# A nanobody against an ANTAR domain-containing protein

The target is an ANTAR domain-containing protein from unclassified Nocardioides, possibly a single domain of it.

Target sequence: MTTQQRSTTVAPGGSAAVLADLAHAQQRIAQLTEALDTRGVIGRAQGIIMERYEVDEGQALEVLKRVSSQSDIPLRDIAAHLVETRRLPK

Starting nanobody, numbered sequentially rather than by an antibody scheme: QVQLVEYGGGSVQAGGYLRLSCVASGSISDIEAIGWYRQAPGKERELVASIIVAGVLKYADSVKGRFTISRDNAKNTVYLQMNSLKPEDTAVYYCAAKTSNNFGTDYWGQGTQVTVSS

Predicted complex (target, then binder):
Amino acid sequence: MTTQQRSTTVAPGGSAAVLADLAHAQQRIAQLTEALDTRGVIGRAQGIIMERYEVDEGQALEVLKRVSSQSDIPLRDIAAHLVETRRLPK
Amino acid sequence: QVQLVEYGGGSVQAGGYLRLSCVASGSISDIEAIGWYRQAPGKERELVASIIVAGVLKYADSVKGRFTISRDNAKNTVYLQMNSLKPEDTAVYYCAAKTSNNFGTDYWGQGTQVTVSS
């Protein structure tokens, strides 16, 4: 269909280096976006705890951290579960 | 379906101490927060101290360093140790609990009078 003589092992330079830089930048953007989403879900979970137990945001975060530690479940997953189901694991 | 009974109220001189007890019975496995509130004449009921989910402790600023809340799970009892009492601490003290049903039911004891005289 097209030229098959060129190897995919061509050394990086010019266009190949630019494409590699773009891929790294895209990966970094995805990582930062995931981190922002995680902070958002934790903030929503803190809000539920603050309202339910009449505590400030620092104490609400402490609750989430302790539940995470006691259950051996990542903090993000505890928060997401609380936002979705309104329940904390016991 | 939770019953709360307070013990330990009374009269004491300023600078003294009292220990309140709250014994919980009924569907106590559902309790997610339990603690003490107080209401002085002419004032709104306010939180004093509570133990909430995961064992996190909350205190009103006015009692920090003087009051200690604790729990004996074997006896289903919550204590409020009140030290360095002031006339401003005079109030009816209520035990209160919140269960696992969200925004649902708060349970209250009948209250116990604490009077601190100058």

All structures and effects here are predicted, and none comes from measurement.

## CDR2 and the target helices

The first variant of the starting design, our initial baseline, is p.Ser29Asp/p.Ile52Glu/p.Lys58Thr. Binder Ser29 grazes target Lys90, Ile52 rests against target Tyr53 and Val63, and Lys58 lies along target Glu54 and Val55, hydrogen-bonding to the Glu54 backbone. The variant shows greatly reduced predicted binding. No reliable pose emerges, perhaps because a charge at 52 suits its nonpolar surroundings poorly.

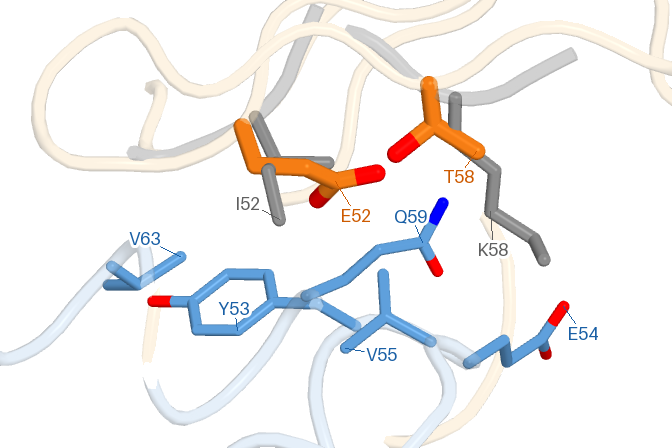
Binder p.Ile52Glu/p.Lys58Thr near target Tyr53, Glu54, Val55 and Val63, with old side chains gray, new ones orange and target residues blue. Only one of the repeated predictions is pictured each time, with dashes for its possible hydrogen bonds; the text follows the consensus of the predictions, so the two can differ.

Next, p.Ser29Glu/p.Ile52Thr/p.Lys58Tyr replaces the same residues and their contacts. This variant is predicted to engage the target far less strongly than the baseline. Its placement is also uncertain. Even uncharged threonine may be too polar at 52, although the other mutations could be responsible.

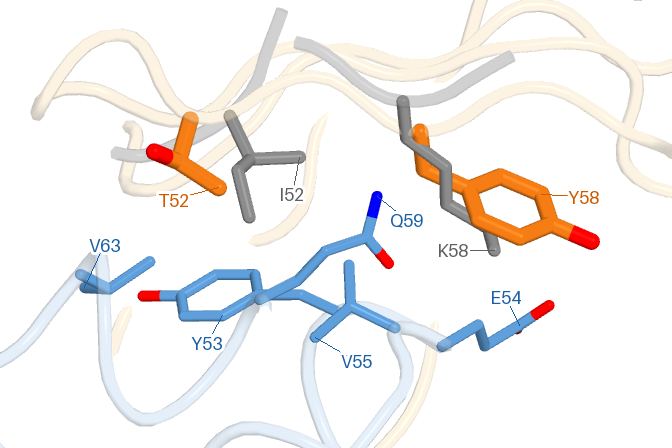
Binder p.Ile52Thr/p.Lys58Tyr near target Tyr53, Glu54, Val55 and Val63.

In p.Val53Lys/p.Gly55Ser, the original valine touches target Tyr53, Val63 and Leu88, and the glycine backbone hydrogen-bonds to target Arg66. With these mutations, predicted affinity falls. No dependable complex forms. Lysine brings charge to a hydrophobic patch, and serine may restrict the loop's shape.

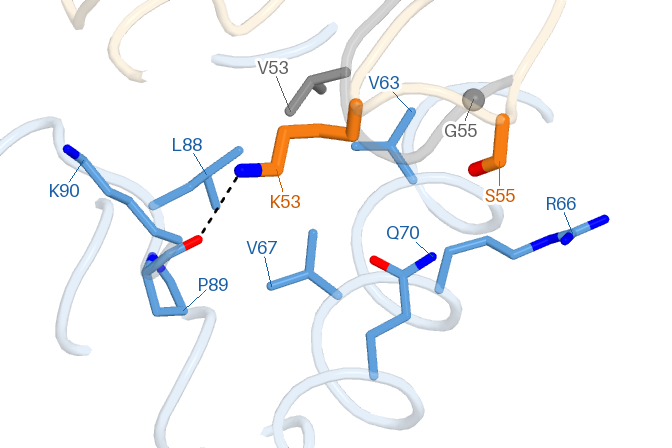
Binder p.Val53Lys/p.Gly55Ser near target Val63, Arg66, Val67 and Leu88.

The pair p.Val56Lys/p.Lys98Arg alters a valine lying against target Glu62, Val63 and Arg66, and a CDR3 lysine against target Arg52. The variant shows much weaker modelled binding. The pose is unresolved, but a lysine beside Arg66 plausibly costs both packing and charge repulsion.

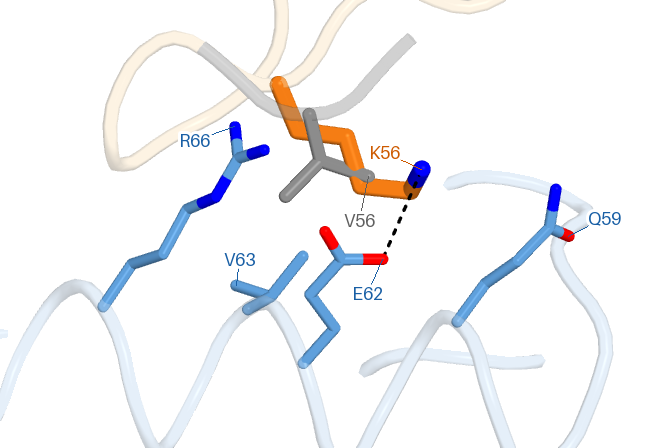
Binder p.Val56Lys near target Gln59, Glu62, Val63 and Arg66.

In p.Asp30Ser/p.Ala54Gly/p.Phe103Pro, Asp30 has no stable partner, Ala54 meets target Arg66 through packing and a backbone hydrogen bond, and Phe103 brushes target Glu51 and Arg86. The variant is expected to engage the target about as strongly as the baseline, which stays. Gly54 bonds to target Gln70 instead, Pro103 skims target Arg52, and binder Lys58 leaves target Val55. These exchanges may simply cancel.

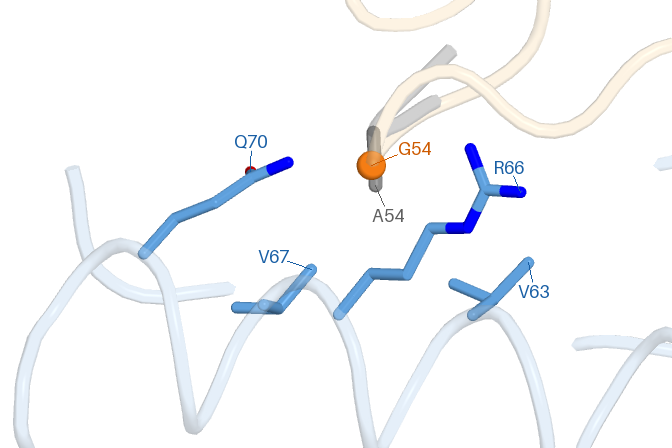
Binder p.Ala54Gly near target Arg66 and Gln70.

## CDR1 and CDR2 around target Tyr53

Consider p.Glu32Met/p.Ile52Thr/p.Leu57Gly. Glu32 hydrogen-bonds to and leans on target Tyr53, Ile52 contacts that ring and target Val63, and the Leu57 backbone bonds to target Gln59. With these changes, computed affinity falls. There is no trustworthy pose. Methionine is a poor partner for a tyrosine hydroxyl, and glycine may loosen the strand.

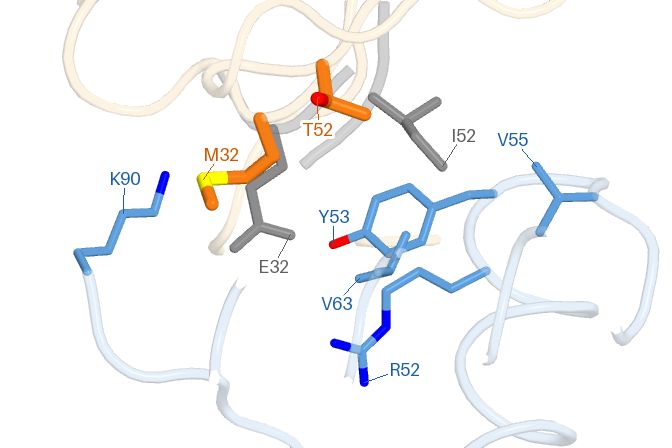
Binder p.Glu32Met/p.Ile52Thr, overlaid on the baseline pose, near target Tyr53 and Val63.

The variant p.Ala33Glu/p.Ala54Gly changes the alanines that contact target Tyr53 and Arg66, respectively. It shows improved predicted binding and becomes the baseline. Glu33 only grazes Tyr53, Gly54 bonds to target Gln70, and binder Asp30 gains a salt bridge to target Lys90, while binder Val53 and Lys58 shed some contacts. Gly54 brought no net gain in its earlier company, so the benefit may depend on the combination.

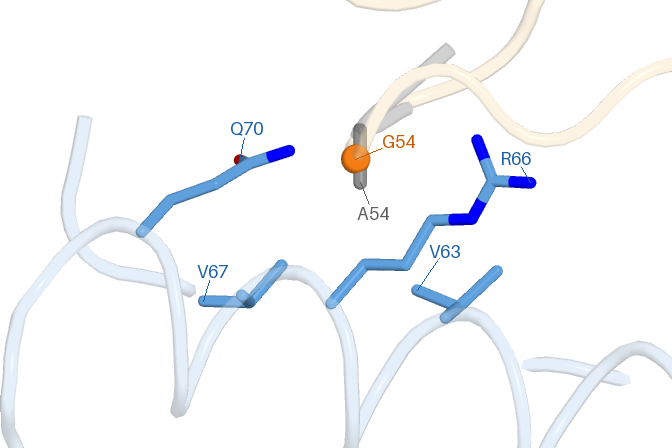
Binder p.Ala54Gly near target Val63, Arg66, Val67 and Gln70.

In p.Glu32Leu/p.Leu57Ile/p.Ser100Ile, Glu32 and the Leu57 backbone hydrogen-bond to target Tyr53 and Gln59, while Ser100 has no lasting contact. The variant engages the target far less strongly than the baseline in the prediction. It cannot be placed reliably. Like methionine, leucine at 32 probably forfeits the bond to Tyr53.

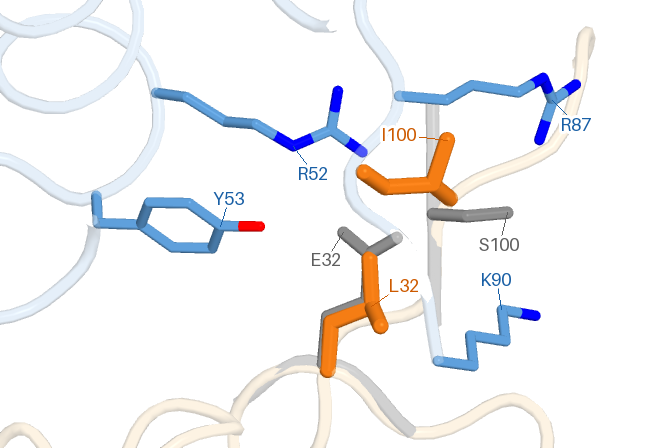
Binder p.Glu32Leu/p.Ser100Ile, overlaid on the baseline pose, near target Tyr53, Arg87 and Lys90.

Now take p.Asp30Gly/p.Val53Ala/p.Gly55Glu. Asp30 pairs with target Lys90, Val53 sits against target Tyr53 and Leu88, and the Gly55 backbone bonds to target Arg66. With these mutations, predicted affinity falls steeply. No pose is well supported. Losing a salt bridge, shrinking a hydrophobic side chain and constraining the turn could each contribute.

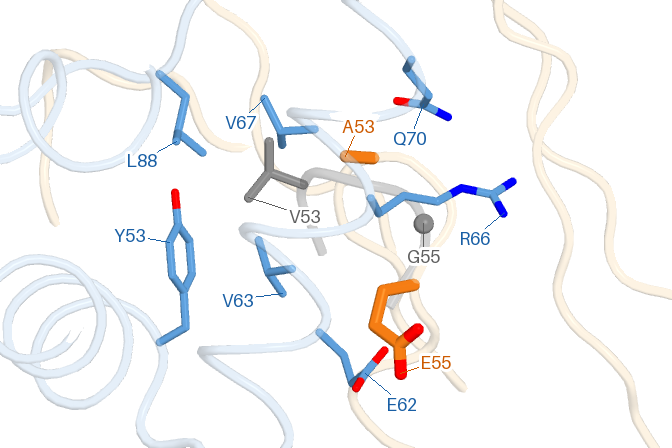
Binder p.Val53Ala/p.Gly55Glu near target Tyr53, Arg66 and Leu88.

## The target's loops

In p.Glu32Asn/p.Lys58Asn/p.Ser100Asn, Glu32 bonds to target Tyr53, Lys58 bonds to that residue's backbone and touches target Val55, and Ser100 is unengaged. The variant shows greatly improved predicted binding and is the new baseline.

Asn32 preserves the Tyr53 contacts, and Asn58 bonds to the backbone of both target Tyr53 and Glu54. Asn100 settles against target Arg87 and Leu88, bonding to the Leu88 backbone. Binder Leu47 reaches target Glu54, Gly54 adds a bond to target Arg66, and binder Val53 shifts to target Val67, while the Asp30 salt bridge disappears. Short amides, which both donate and accept hydrogen bonds, seem well matched to this exposed backbone.

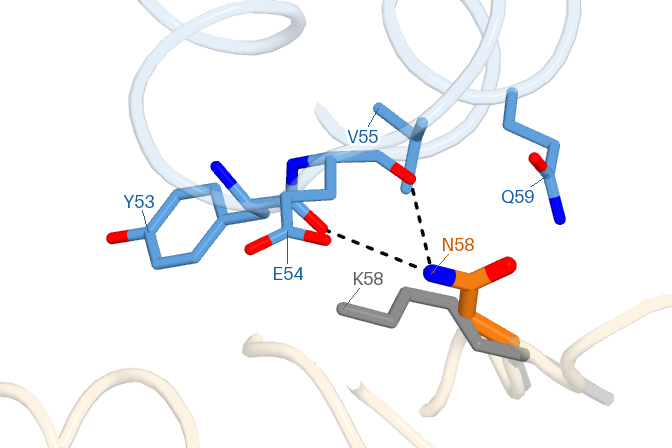
Binder p.Lys58Asn near target Tyr53, Glu54 and Val55.

The variant p.Ile28Val/p.Asn32Glu/p.Asn100Ser shortens a residue with no regular partner and reverts the asparagines contacting target Tyr53 and Arg87–Leu88. It is predicted to engage the target far less strongly than the baseline. Glu32 adds a salt bridge to target Arg52, but Ser100 makes just a backbone bond to Arg87, and binder Leu47 loses target Glu54. Keeping Asn58 is apparently not enough.

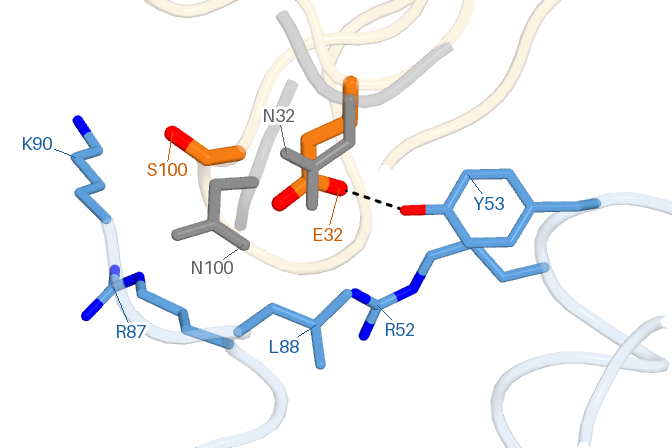
Binder p.Asn32Glu/p.Asn100Ser near target Arg52, Tyr53, Arg87 and Leu88.

In p.Glu33Pro/p.Gly54Pro/p.Gly104Thr, Glu33 now rests on target Tyr53, the Gly54 backbone bonds to target Arg66 and Gln70, and Gly104 skims target Arg52. With these changes, modelled affinity falls sharply. No convincing pose remains. Proline restricts backbone angles and lacks an amide hydrogen, so it may distort either loop.

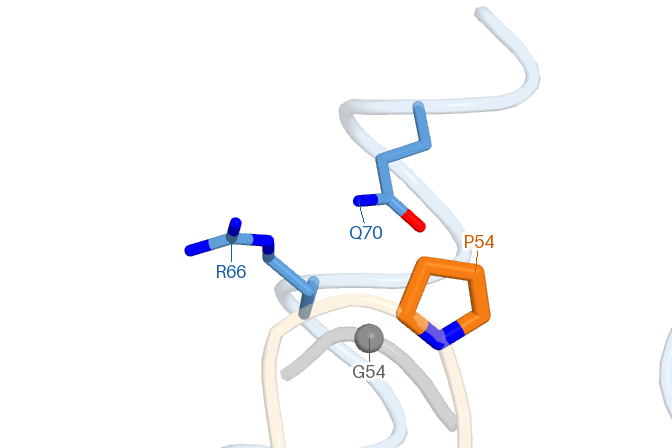
Binder p.Gly54Pro near target Arg66 and Gln70.

## CDR3 and the target's arginines

Next comes p.Ile52Val/p.Phe103Pro/p.Gly104Asp. Ile52 contacts target Tyr53 and Val63, Phe103 lies against target Arg86, and Gly104 is just within reach of target Arg52. The variant shows improved predicted binding and takes over as the baseline.

Val52 retains both partners, Pro103 rests on Arg52, and Asp104 forms a salt bridge with Arg86. Binder Asn100 and Asn101 gain contact with target Lys90 and a backbone bond to target Arg87, respectively. An acid plausibly suits this basic surface, though no mutation is tested alone. Valine resembles threonine in shape, so its tolerance suggests that position 52 prefers nonpolar groups.

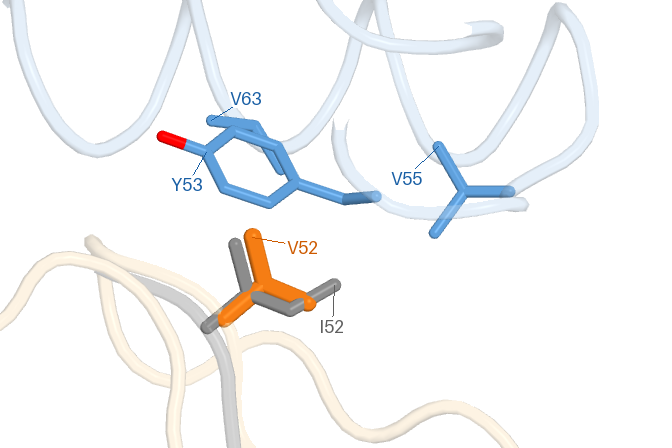
Binder p.Ile52Val near target Tyr53, Val55 and Val63.

In p.Asn32Ser/p.Val56Leu/p.Asp104Thr, the original residues meet target Tyr53, the Glu62–Val63–Arg66 patch and Arg86, respectively. The variant is expected to engage the target about as strongly as the baseline and is not adopted. Ser32 keeps the Tyr53 bond, Leu56 trades Arg66 for target Gln59, and Thr104 has no consistent contact. The salt bridge therefore looks dispensable, at least in this combination.

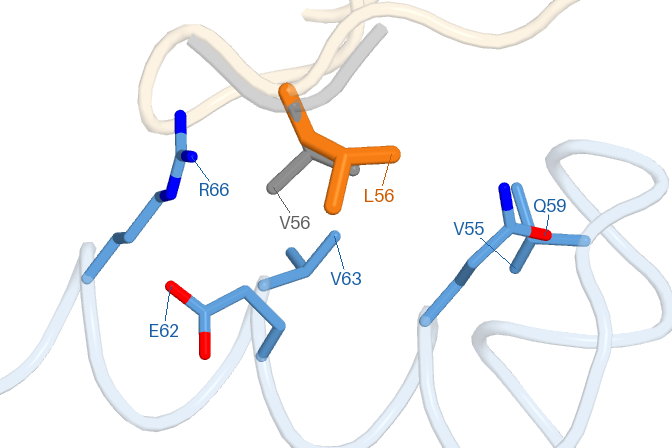
Binder p.Val56Leu near target Gln59, Glu62, Val63 and Arg66.

The pair p.Asn101Thr/p.Asp106Phe replaces a residue whose backbone bonds to target Arg87 and another with no steady partner. With it, predicted affinity stays about where it was, and the baseline stands. Thr101 keeps the bond, as a backbone contact often allows, and Phe106 remains unengaged.

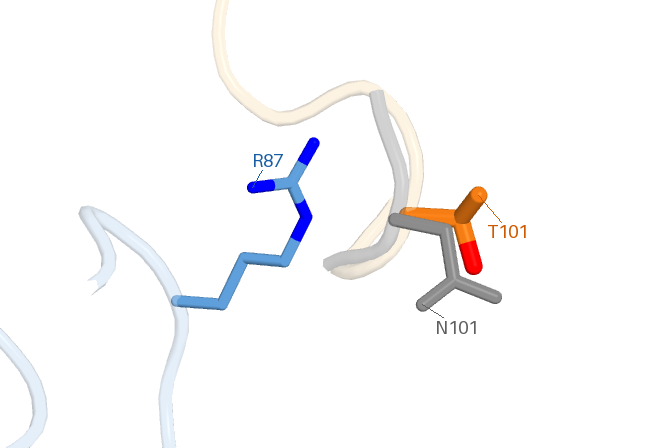
Binder p.Asn101Thr near target Arg87.

## The surface from target Tyr53 to Lys90

In p.Asn32Glu/p.Asn58Lys/p.Asn100Ser, the asparagines being reverted contact target Tyr53, Glu54–Val55, and Arg87, Leu88 and Lys90, respectively. The variant shows greatly reduced predicted binding. Glu32 still bonds to Tyr53 and Lys58 to its backbone, but Ser100 holds nothing steadily, and binder Leu47 again loses Glu54. This supports the asparagines as a group, with the clearest contact loss at 100.

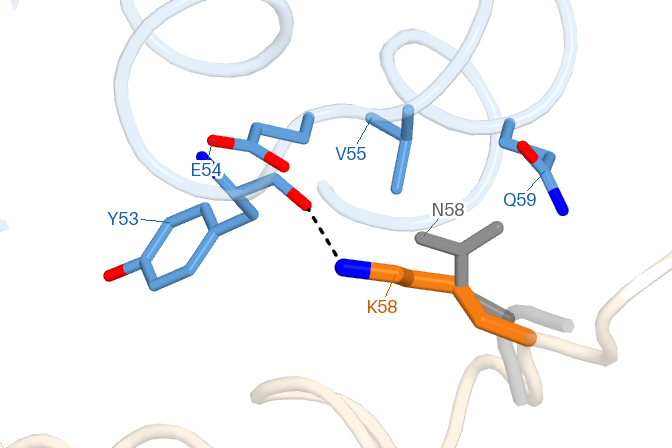
Binder p.Asn58Lys near target Tyr53, Glu54 and Val55.

In p.Glu33Asn/p.Gly55Thr/p.Val56Ile, Glu33 touches target Tyr53, the Gly55 backbone bonds to target Arg66, and Val56 lies against target Glu62, Val63 and Arg66. The variant is predicted to engage the target less strongly than the baseline. Asn33 still touches Tyr53, but Thr55 only packs against Arg66, Ile56 leaves it, and binder Gly54 loses its bond to it. Branched side chains probably disturb the turn that presents backbone to this arginine.

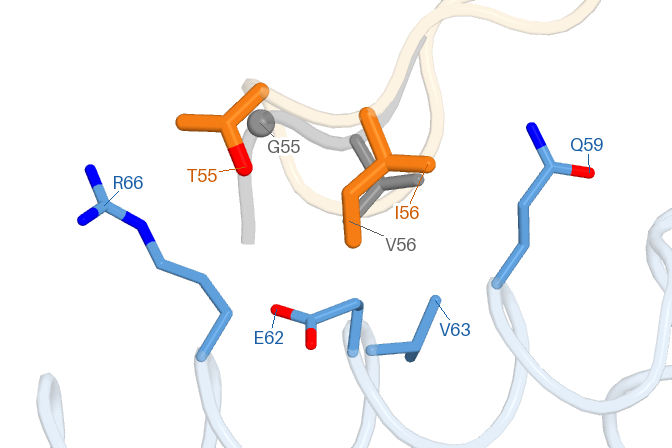
Binder p.Gly55Thr/p.Val56Ile near target Glu62, Val63 and Arg66.

## What the target asks of a binder

The best design carries p.Glu32Asn/p.Ala33Glu/p.Ile52Val/p.Ala54Gly/p.Lys58Asn/p.Ser100Asn/p.Phe103Pro/p.Gly104Asp. It has a confidently modelled interface and is predicted to bind far better than the start.

Its sequence: QVQLVEYGGGSVQAGGYLRLSCVASGSISDINEIGWYRQAPGKERELVASIVVGGVLNYADSVKGRFTISRDNAKNTVYLQMNSLKPEDTAVYYCAAKTNNNPDTDYWGQGTQVTVSS

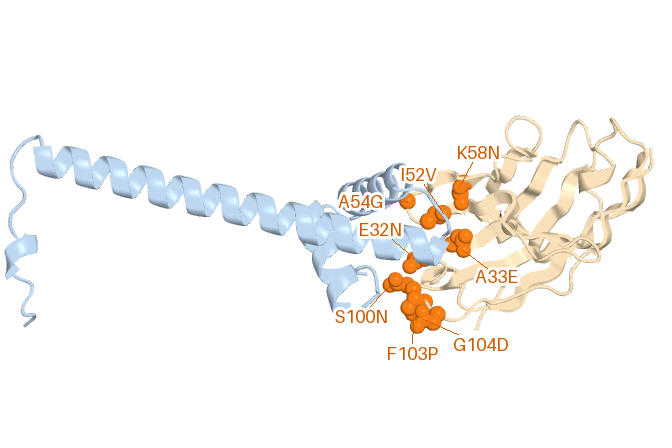
The whole final complex, with the target pale blue, the binder pale orange and side chains that differ from the start as orange spheres.

Around target Tyr53, the predictions favor a hydrogen-bonding side chain at binder position 32, such as asparagine or serine, with Glu33 alongside. They favor aliphatic residues at binder 52, 53 and 56, covering target Tyr53, Val63, Val67 and Leu88. Glycines at binder 54 and 55 offer backbone to target Arg66 and Gln70.

At the target's loops, they favor binder Asn58 against the Glu54 backbone and Asn100 against Arg87, Leu88 and Lys90. Binder Pro103 and Asp104 suit the nearby arginines, although the salt bridge appears optional, and positions 101 and 106 seem permissive.

The predictions disfavor nonpolar residues at binder 32, polar or charged ones at 52, lysine at 53 or 56, proline at 33 or 54, and replacement of Gly55. Because every variant combines mutations, these single-position preferences remain inferences.